Scientist: Our target is an RRM domain-containing protein from Candida, possibly just one domain of it, and the binder is a 73-residue minibinder.

Target sequence: MIRTKKTSSVDNQYITTQFLDKMSLSYNFPIVSAKNVSFAASPTQIFETFAPFGHIYQIRHNPQEKGQYFVIYHDLQSAQLAAKELNGVNLEGRYLVTSIYGVDKTKTQ

Starting binder: SEEELMNAGTSIFIYALENSDDKESFIEKASDMIEAFLERNGIKLSPKEKKRIAEKVERIYIIFIDVLDELSQ

A model of the two together, with the target as the first chain:
Amino acid sequence: MIRTKKTSSVDNQYITTQFLDKMSLSYNFPIVSAKNVSFAASPTQIFETFAPFGHIYQIRHNPQEKGQYFVIYHDLQSAQLAAKELNGVNLEGRYLVTSIYGVDKTKTQ
Amino acid sequence: SEEELMNAGTSIFIYALENSDDKESFIEKASDMIEAFLERNGIKLSPKEKKRIAEKVERIYIIFIDVLDELSQ
């Protein structure tokens, strides 16, 4: 959109409105759900497996399911890439199952 | 683009979380970063729009804290 970047103030107002609306109604958190994680995998190994895809904010372990971790990235693109690329990767003898963690925002409004 | 806006918003949000100690400092930092981002892209913000930004930031913070609680760390 190089030619149209500066075409009108209406485009700037739409960008502002879109940004504000996306922040509250359709915000996607950059969280990867990693399942089928070997019990032999340490938090350090899990970090090293996910780190190449982007800067990690936190890694959390699901206390209800020993083989499940949540990896929170700084940006959505890193989370999407990690979820796509790590699905089926072998870690300590087990194949990871990775996907984007889904949050139902309608429940929290 | 819409995707670029969502990515910028996500990055600002997480950065502000790392660099704030409570809800009020988060709102201030995230709001300042969003305002700077939009102004750098040629968008003028009225006081009403700045207030709406702060309100949205607070709402997203509350939602995210609820999500973190669901992840049980």
């Amino acid at each position: 959109m190089i030619r149209t970047k500066k075409t009108s103030s209406v485009d700037n107002q739409y960008i502002t409105t879109q940004f504000l609306d996306k922040m509250s109604l359709s915000y996607n958190f950059p969280i990867v759900s990693a399942k089928n994680v070997s019990f032999a995998a340490s938090p350090t190994q899990i970090f090293e497996t996910f780190a190449p895809f982007g800067h990690i904010y936190q890694i959390r372990h699901n206390p209800q399911e020993k083989g499940q971790y949540f990896v929170i990235y700084h940006d959505l693109q890193s989370a999407q890439l990690a979820a796509k690329e790590l699905n089926g990767v072998n870690l300590e003898g087990r194949y990871l199952v990775t996907s984007i963690y889904g949050v139902d925002k309608t429940k929290t409004q | 683009s819409e995707e670029e806006l969502m990515n910028a918003g996500t990055s600002i949000f997480i950065y502000a979380l790392e660099n704030s100690d409570d809800k009020e400092s988060f709102i201030e930092k995230a709001s300042d970063m969003i305002e700077a981002f939009l102004e750098r892209n040629g968008i003028k913000l009225s006081p009403k729009e700045k207030k709406r930004i702060a309100e949205k930031v607070e709402r997203i913070y509350i939602i995210f804290i609820d999500v973190l609680d669901e992840l049980s760390q």

What is the site like?

Colleague: It spans a helical stretch around target F19, L20 and K22, a loop carrying F29 and P30, and strands bearing Y57 and R60, with H74 and Y101 in loops. The binder meets it with three helices. Nothing here is measured in a lab: structures and outcomes alike are computer predictions. Each candidate is made from the best design so far, the template, and compared with it.

Scientist: What does V to T at position 67, in helix 3, do?

Colleague: It ranks about the same, so the template stays. Valine rests against target F29, Y101 and V103, while threonine, similar in shape but more polar, keeps only Y101. The lost contacts carry no evident cost.

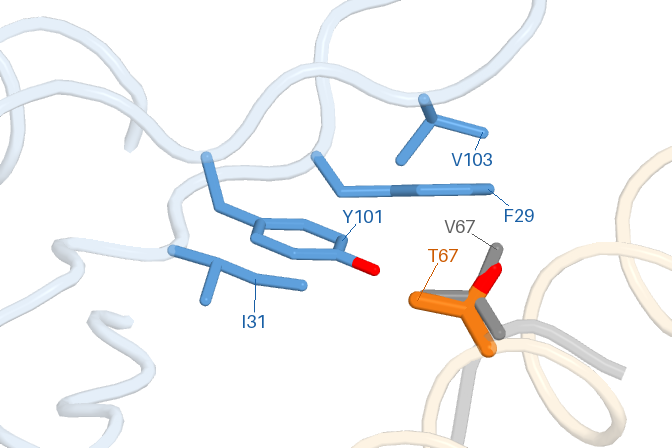
V to T at binder position 67, with the old side chain gray, the new one orange, and target F29, I31, Y101 and V103 blue. Throughout, dashed lines are the polar contacts of just the one model drawn; some don't hold up in repeat predictions, and the text doesn't count them.

Scientist: And S to G at position 72, in the tail?

Colleague: That ranks higher and becomes the template. Serine leans on target P63, whereas glycine makes a backbone hydrogen bond to target R60, perhaps because it can adopt more backbone shapes. Elsewhere, binder N7 gains a hydrogen bond to the target L76 backbone and binder I63 meets target Y27, though binder M6 leaves target K22.

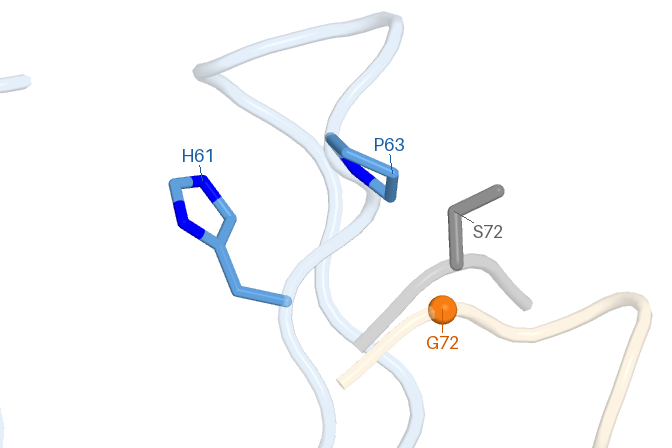
S to G at binder position 72, with target H61 and P63.

Scientist: How about E to Q at position 18, in helix 1?

Colleague: It is expected to be a weaker binder, so glutamate stays. Both side chains lie against target Y57 and hydrogen-bond to H74, so local contacts don't explain the drop. Removing the charge may matter, as may losing binder N7's bond to target L76.

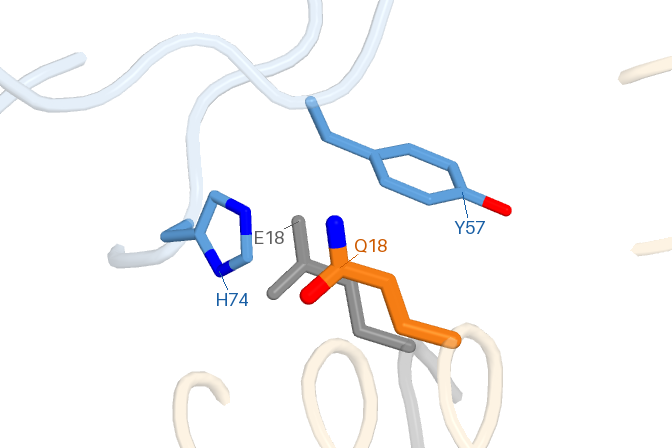
E to Q at binder position 18, with target Y57 and H74.

Scientist: What comes of Q to T at position 73?

Colleague: The ranking holds steady, and the mutation is not kept. Either residue, at the very end of the binder, only grazes target I59, R60 and H61, so there seems little to disturb.

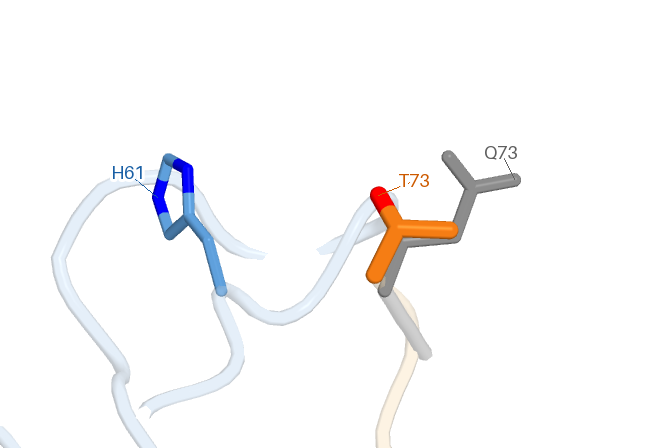
Q to T at binder position 73, with target H61.

Scientist: Take two loop mutations together: I to V at position 43 and L to Q at position 45.

Colleague: This candidate ranks level with the template, which stays. Valine keeps isoleucine's contact with target I15 and adds N12, while position 45 just brushes target T16 either way. Binder R52 also gains a hydrogen bond to target T17, without apparent benefit.

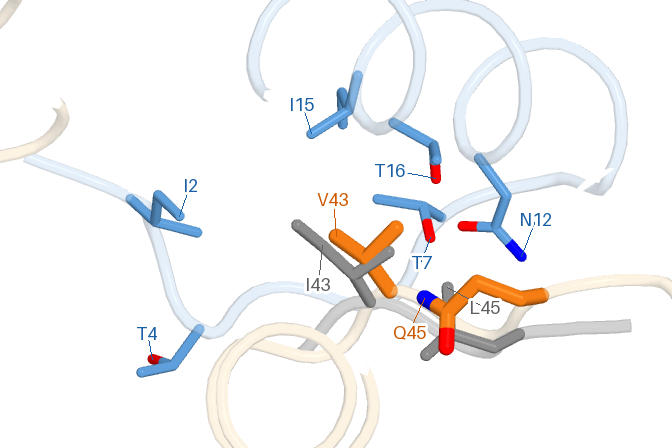
I to V at binder position 43 and L to Q at 45, with target residues including N12, I15 and T16.

Scientist: What about E to R at position 2, at the start of helix 1?

Colleague: It makes no real difference and is set aside. Glutamate forms a salt bridge with target K22. Arginine still lies against that lysine but brings like charges together. Either the bridge matters little or new contacts compensate: binder M6 with target N28, and binder R52 with target T17.

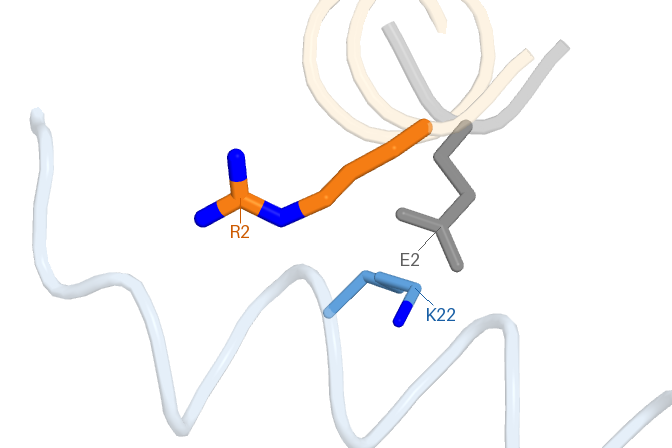
E to R at binder position 2, with target K22.

Scientist: And E to V at position 2, with F to M at position 64?

Colleague: The pair is expected to give a stronger binder, and both are carried forward. Valine touches target K22 without the salt bridge, and flexible methionine in helix 3 takes over the ring's contact with target F29. Binder S11, F13 and L17 gain contacts with target H74, M23 and Y57 respectively, while binder N7 lets go of target L76 and Q77. Helix 1 may be settling differently, but neither mutation can be credited alone.

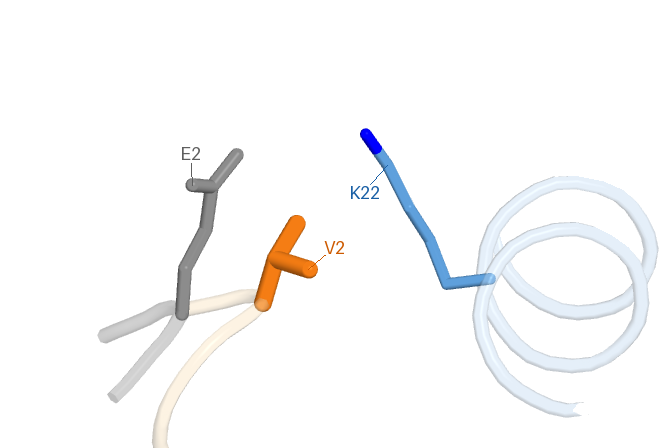
E to V at binder position 2, with target K22.

Scientist: How does E to R at position 18 fare alongside K to L at position 56?

Colleague: It ranks far lower, and both are dropped. Position 18 still meets target Y57. In helix 3, lysine lies along target L20 and hydrogen-bonds to S24, whereas leucine touches M23 and S24 and its side chain cannot make that bond. Binder I53 also loses target L20. A loosened grip there could contribute, though removing binder E18 already costs something by itself.

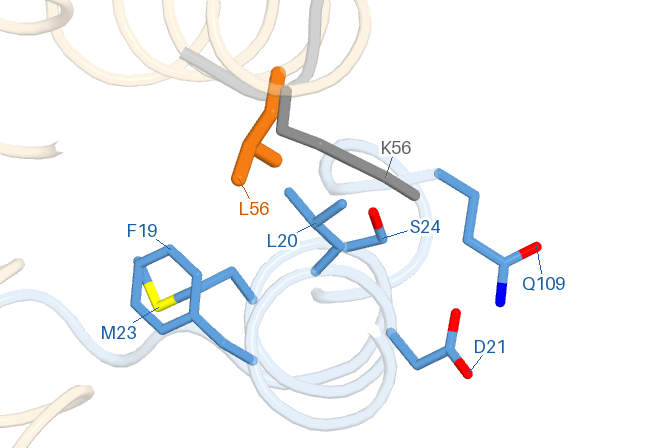
K to L at binder position 56, with target residues including L20, D21, M23 and S24.

Scientist: What does L to M at position 5 do?

Colleague: The rank is essentially unchanged, so leucine stays. Both hydrophobic side chains reach from helix 1 to target F19, which seems to accept either shape.

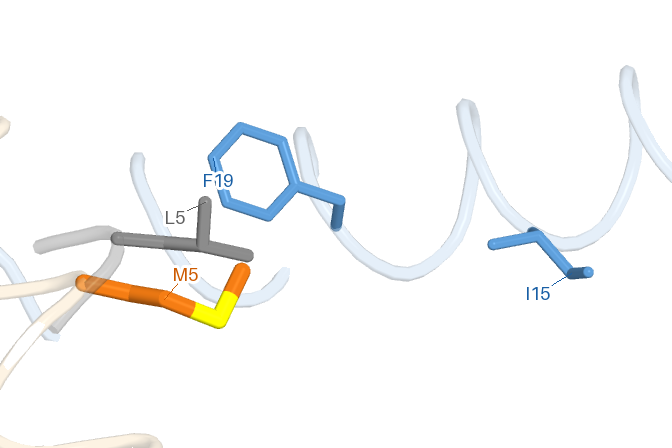
L to M at binder position 5, with target I15 and F19.

Scientist: And L to I at position 71, at the end of helix 3?

Colleague: That ranks lower and is rejected. Leucine nestles among target I31, F70, I72 and Y101. Isoleucine reaches all of them and R60 too, so lost partners aren't the explanation. Its branch sits closer to the backbone, which may suit the helix or this hydrophobic pocket less well.

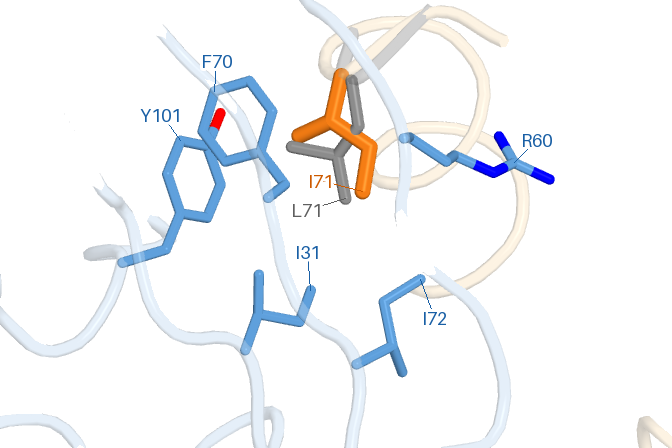
L to I at binder position 71, with target I31, R60, F70, I72 and Y101.

Scientist: What about L to D at position 68, in the same helix?

Colleague: A weaker binder is predicted, so leucine remains. The backbone hydrogen bond to target R60 survives, and a salt bridge replaces leucine's packing against that arginine. Plausibly the bridge doesn't repay the lost nonpolar contact and the cost of stripping water from aspartate.

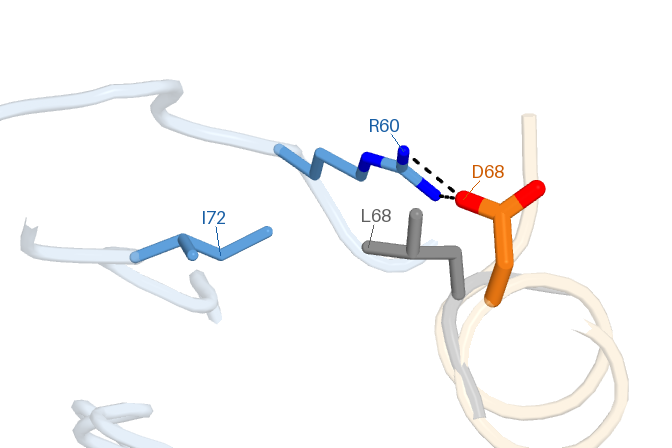
L to D at binder position 68, with target R60 and I72.

Scientist: Suppose I to D at position 14 comes with L to F at position 45.

Colleague: That candidate ranks far lower and is discarded. The prediction cannot place it reliably, so its contacts are unknown. In the template, I14 on helix 1 sits against target P30, Y57 and H74, while binder L45 hardly reaches target T16. Burying a charge at 14 is the likelier cause, but the mutations aren't separated.

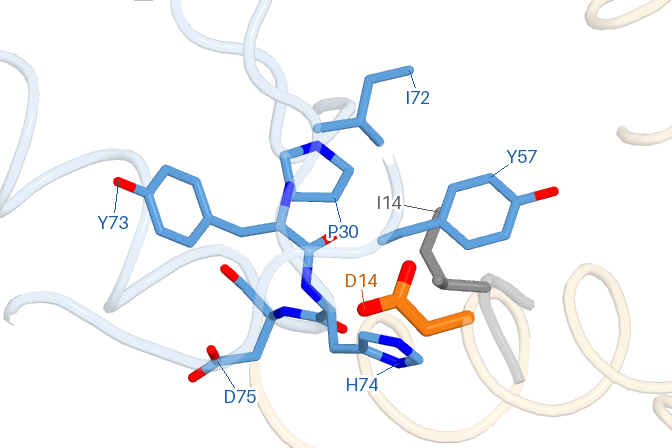
I to D at binder position 14, laid onto the template's pose, with target residues including P30, Y57 and H74.

Scientist: How does T to S at position 10, in helix 1, turn out?

Colleague: It ranks about even, and threonine stays. Threonine contacts target Y27, P30 and D75; serine, a methyl group smaller, keeps only Y27. Binder S11 also loses its bond to the target H74 backbone, so these contacts appear dispensable here.

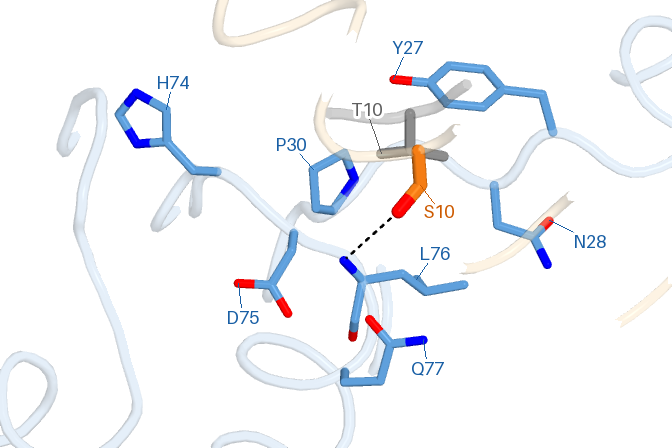
T to S at binder position 10, with target residues including Y27, P30 and D75.

Scientist: And L to P at position 71?

Colleague: It is expected to be a far weaker binder and is not kept. No trustworthy arrangement of the complex emerges. Proline lacks leucine's reach toward target I31, F70, I72 and Y101, and cannot donate a helical backbone hydrogen bond, so it probably disturbs both pocket and helix.

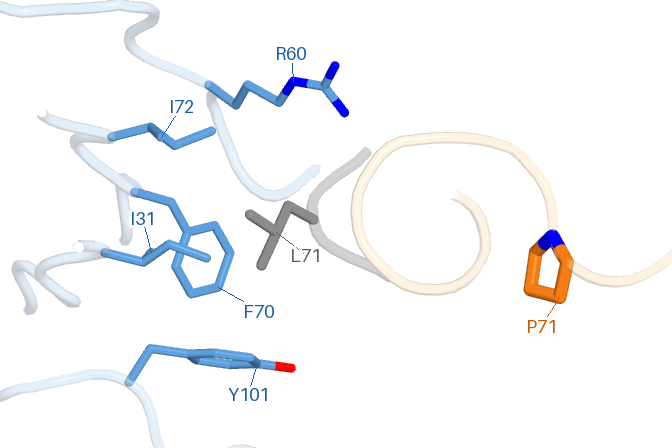
L to P at binder position 71, laid onto the template's pose, with target I31, R60, F70, I72 and Y101.

Scientist: What happens with V to I at position 67 plus E to W at position 70?

Colleague: The rank falls sharply, and the template stands. Isoleucine keeps target F29 but loses V103. Glutamate's hydrogen bond to target Y101 disappears, and tryptophan finds no lasting partner. Threonine's tolerated loss of V103 hints that position 70 matters more, but extra bulk at 67 could also be responsible.

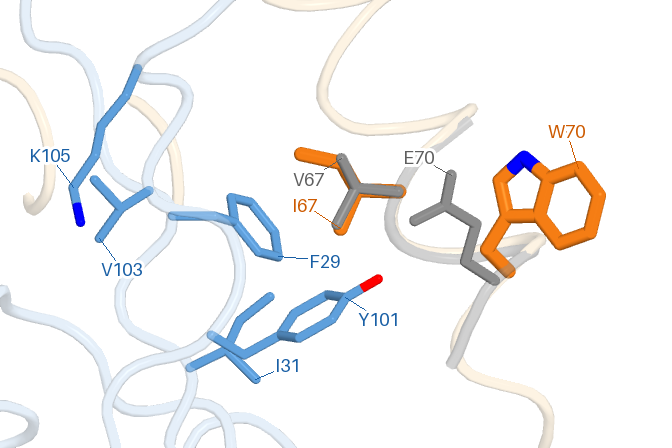
V to I at binder position 67 and E to W at 70, with target residues including F29, Y101 and V103.

Scientist: How about V to D at position 2 with E to F at position 3?

Colleague: This ranks higher and becomes the template. Aspartate keeps the contact with target K22 and restores a salt bridge. Glutamate at 3 has no stable partner, but phenylalanine lies against target L76, Q77 and Q80. Binder N7 regains its bonds to the target backbone there, although binder S11 and F13 lose contacts. Covering new surface with a ring is an appealing explanation, but no candidate isolates it.

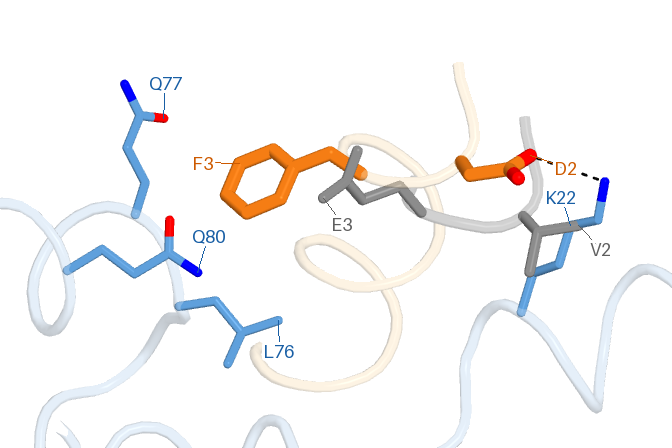
V to D at binder position 2 and E to F at 3, with target K22, L76, Q77 and Q80.

Scientist: And M to D at position 6 with Y to L at position 15, both in helix 1?

Colleague: Together they rank lower, so neither is kept. Methionine rests on target K22, with a hydrogen bond between their backbones, while aspartate scarcely reaches it. Position 15 only skims target H74 either way. Binder F3 also loses target L76, and binder L5 loses target K22. That points toward position 6, without clearing 15.

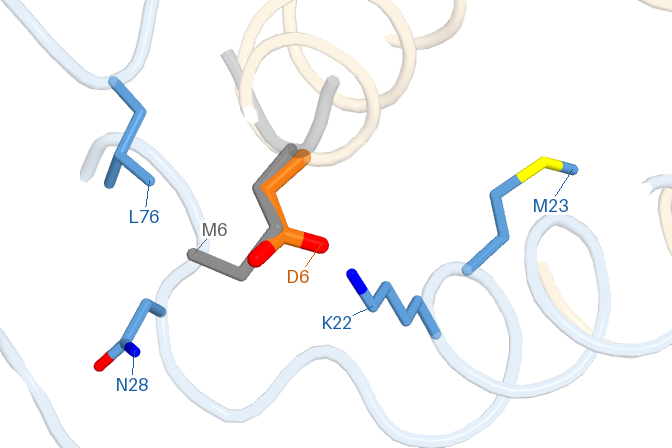
M to D at binder position 6, with target K22, M23, N28 and L76.

Scientist: Which design comes out best overall?

Colleague: The current template, which ranks far higher than the start. It carries E to D at position 2, E to F at 3, F to M at 64 and S to G at 72.

Final binder: SDFELMNAGTSIFIYALENSDDKESFIEKASDMIEAFLERNGIKLSPKEKKRIAEKVERIYIIMIDVLDELGQ

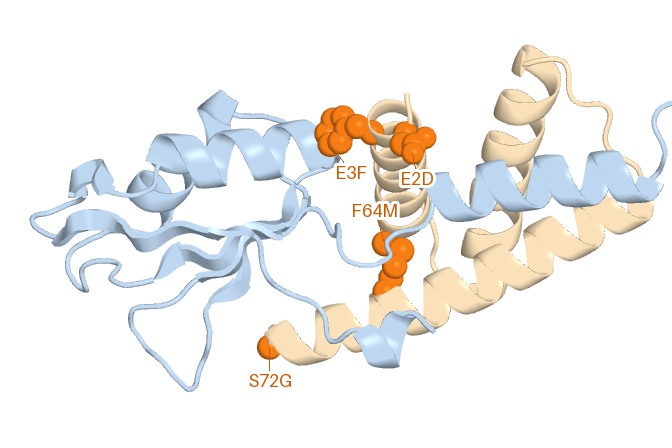
The whole final complex, with the target pale blue, the binder pale orange and side chains that differ from the start as orange spheres.

Scientist: So what does this target want from a binder?

Colleague: The predictions favor well-fitted hydrophobic side chains with polar contacts beside them. Single mutations give the clearest evidence: leucine at 71 in the pocket of target I31, F70, I72 and Y101, leucine at 68 and glycine at 72 beside target R60, and glutamate at 18 near target Y57 and H74.

Paired mutations suggest, less firmly, isoleucine at 14 against target P30 and Y57, phenylalanine at 3 over target L76, and methionines at 6 and 64 on target K22 and F29. They also support lysine at 56, which in the final design pairs with target D21, and glutamate at 70, which bonds to target Y101 and K107. Binder position 2 accepts varied chemistry, while 5, 10, 67 and 73 each tolerate a modest swap.

The predictions disfavor isoleucine or proline at 71, aspartate at 68, glutamine at 18, and probably aspartate at 6 or 14. They favor preserving a good hydrophobic fit at these nonpolar positions, even where a replacement offers a salt bridge or an extra contact.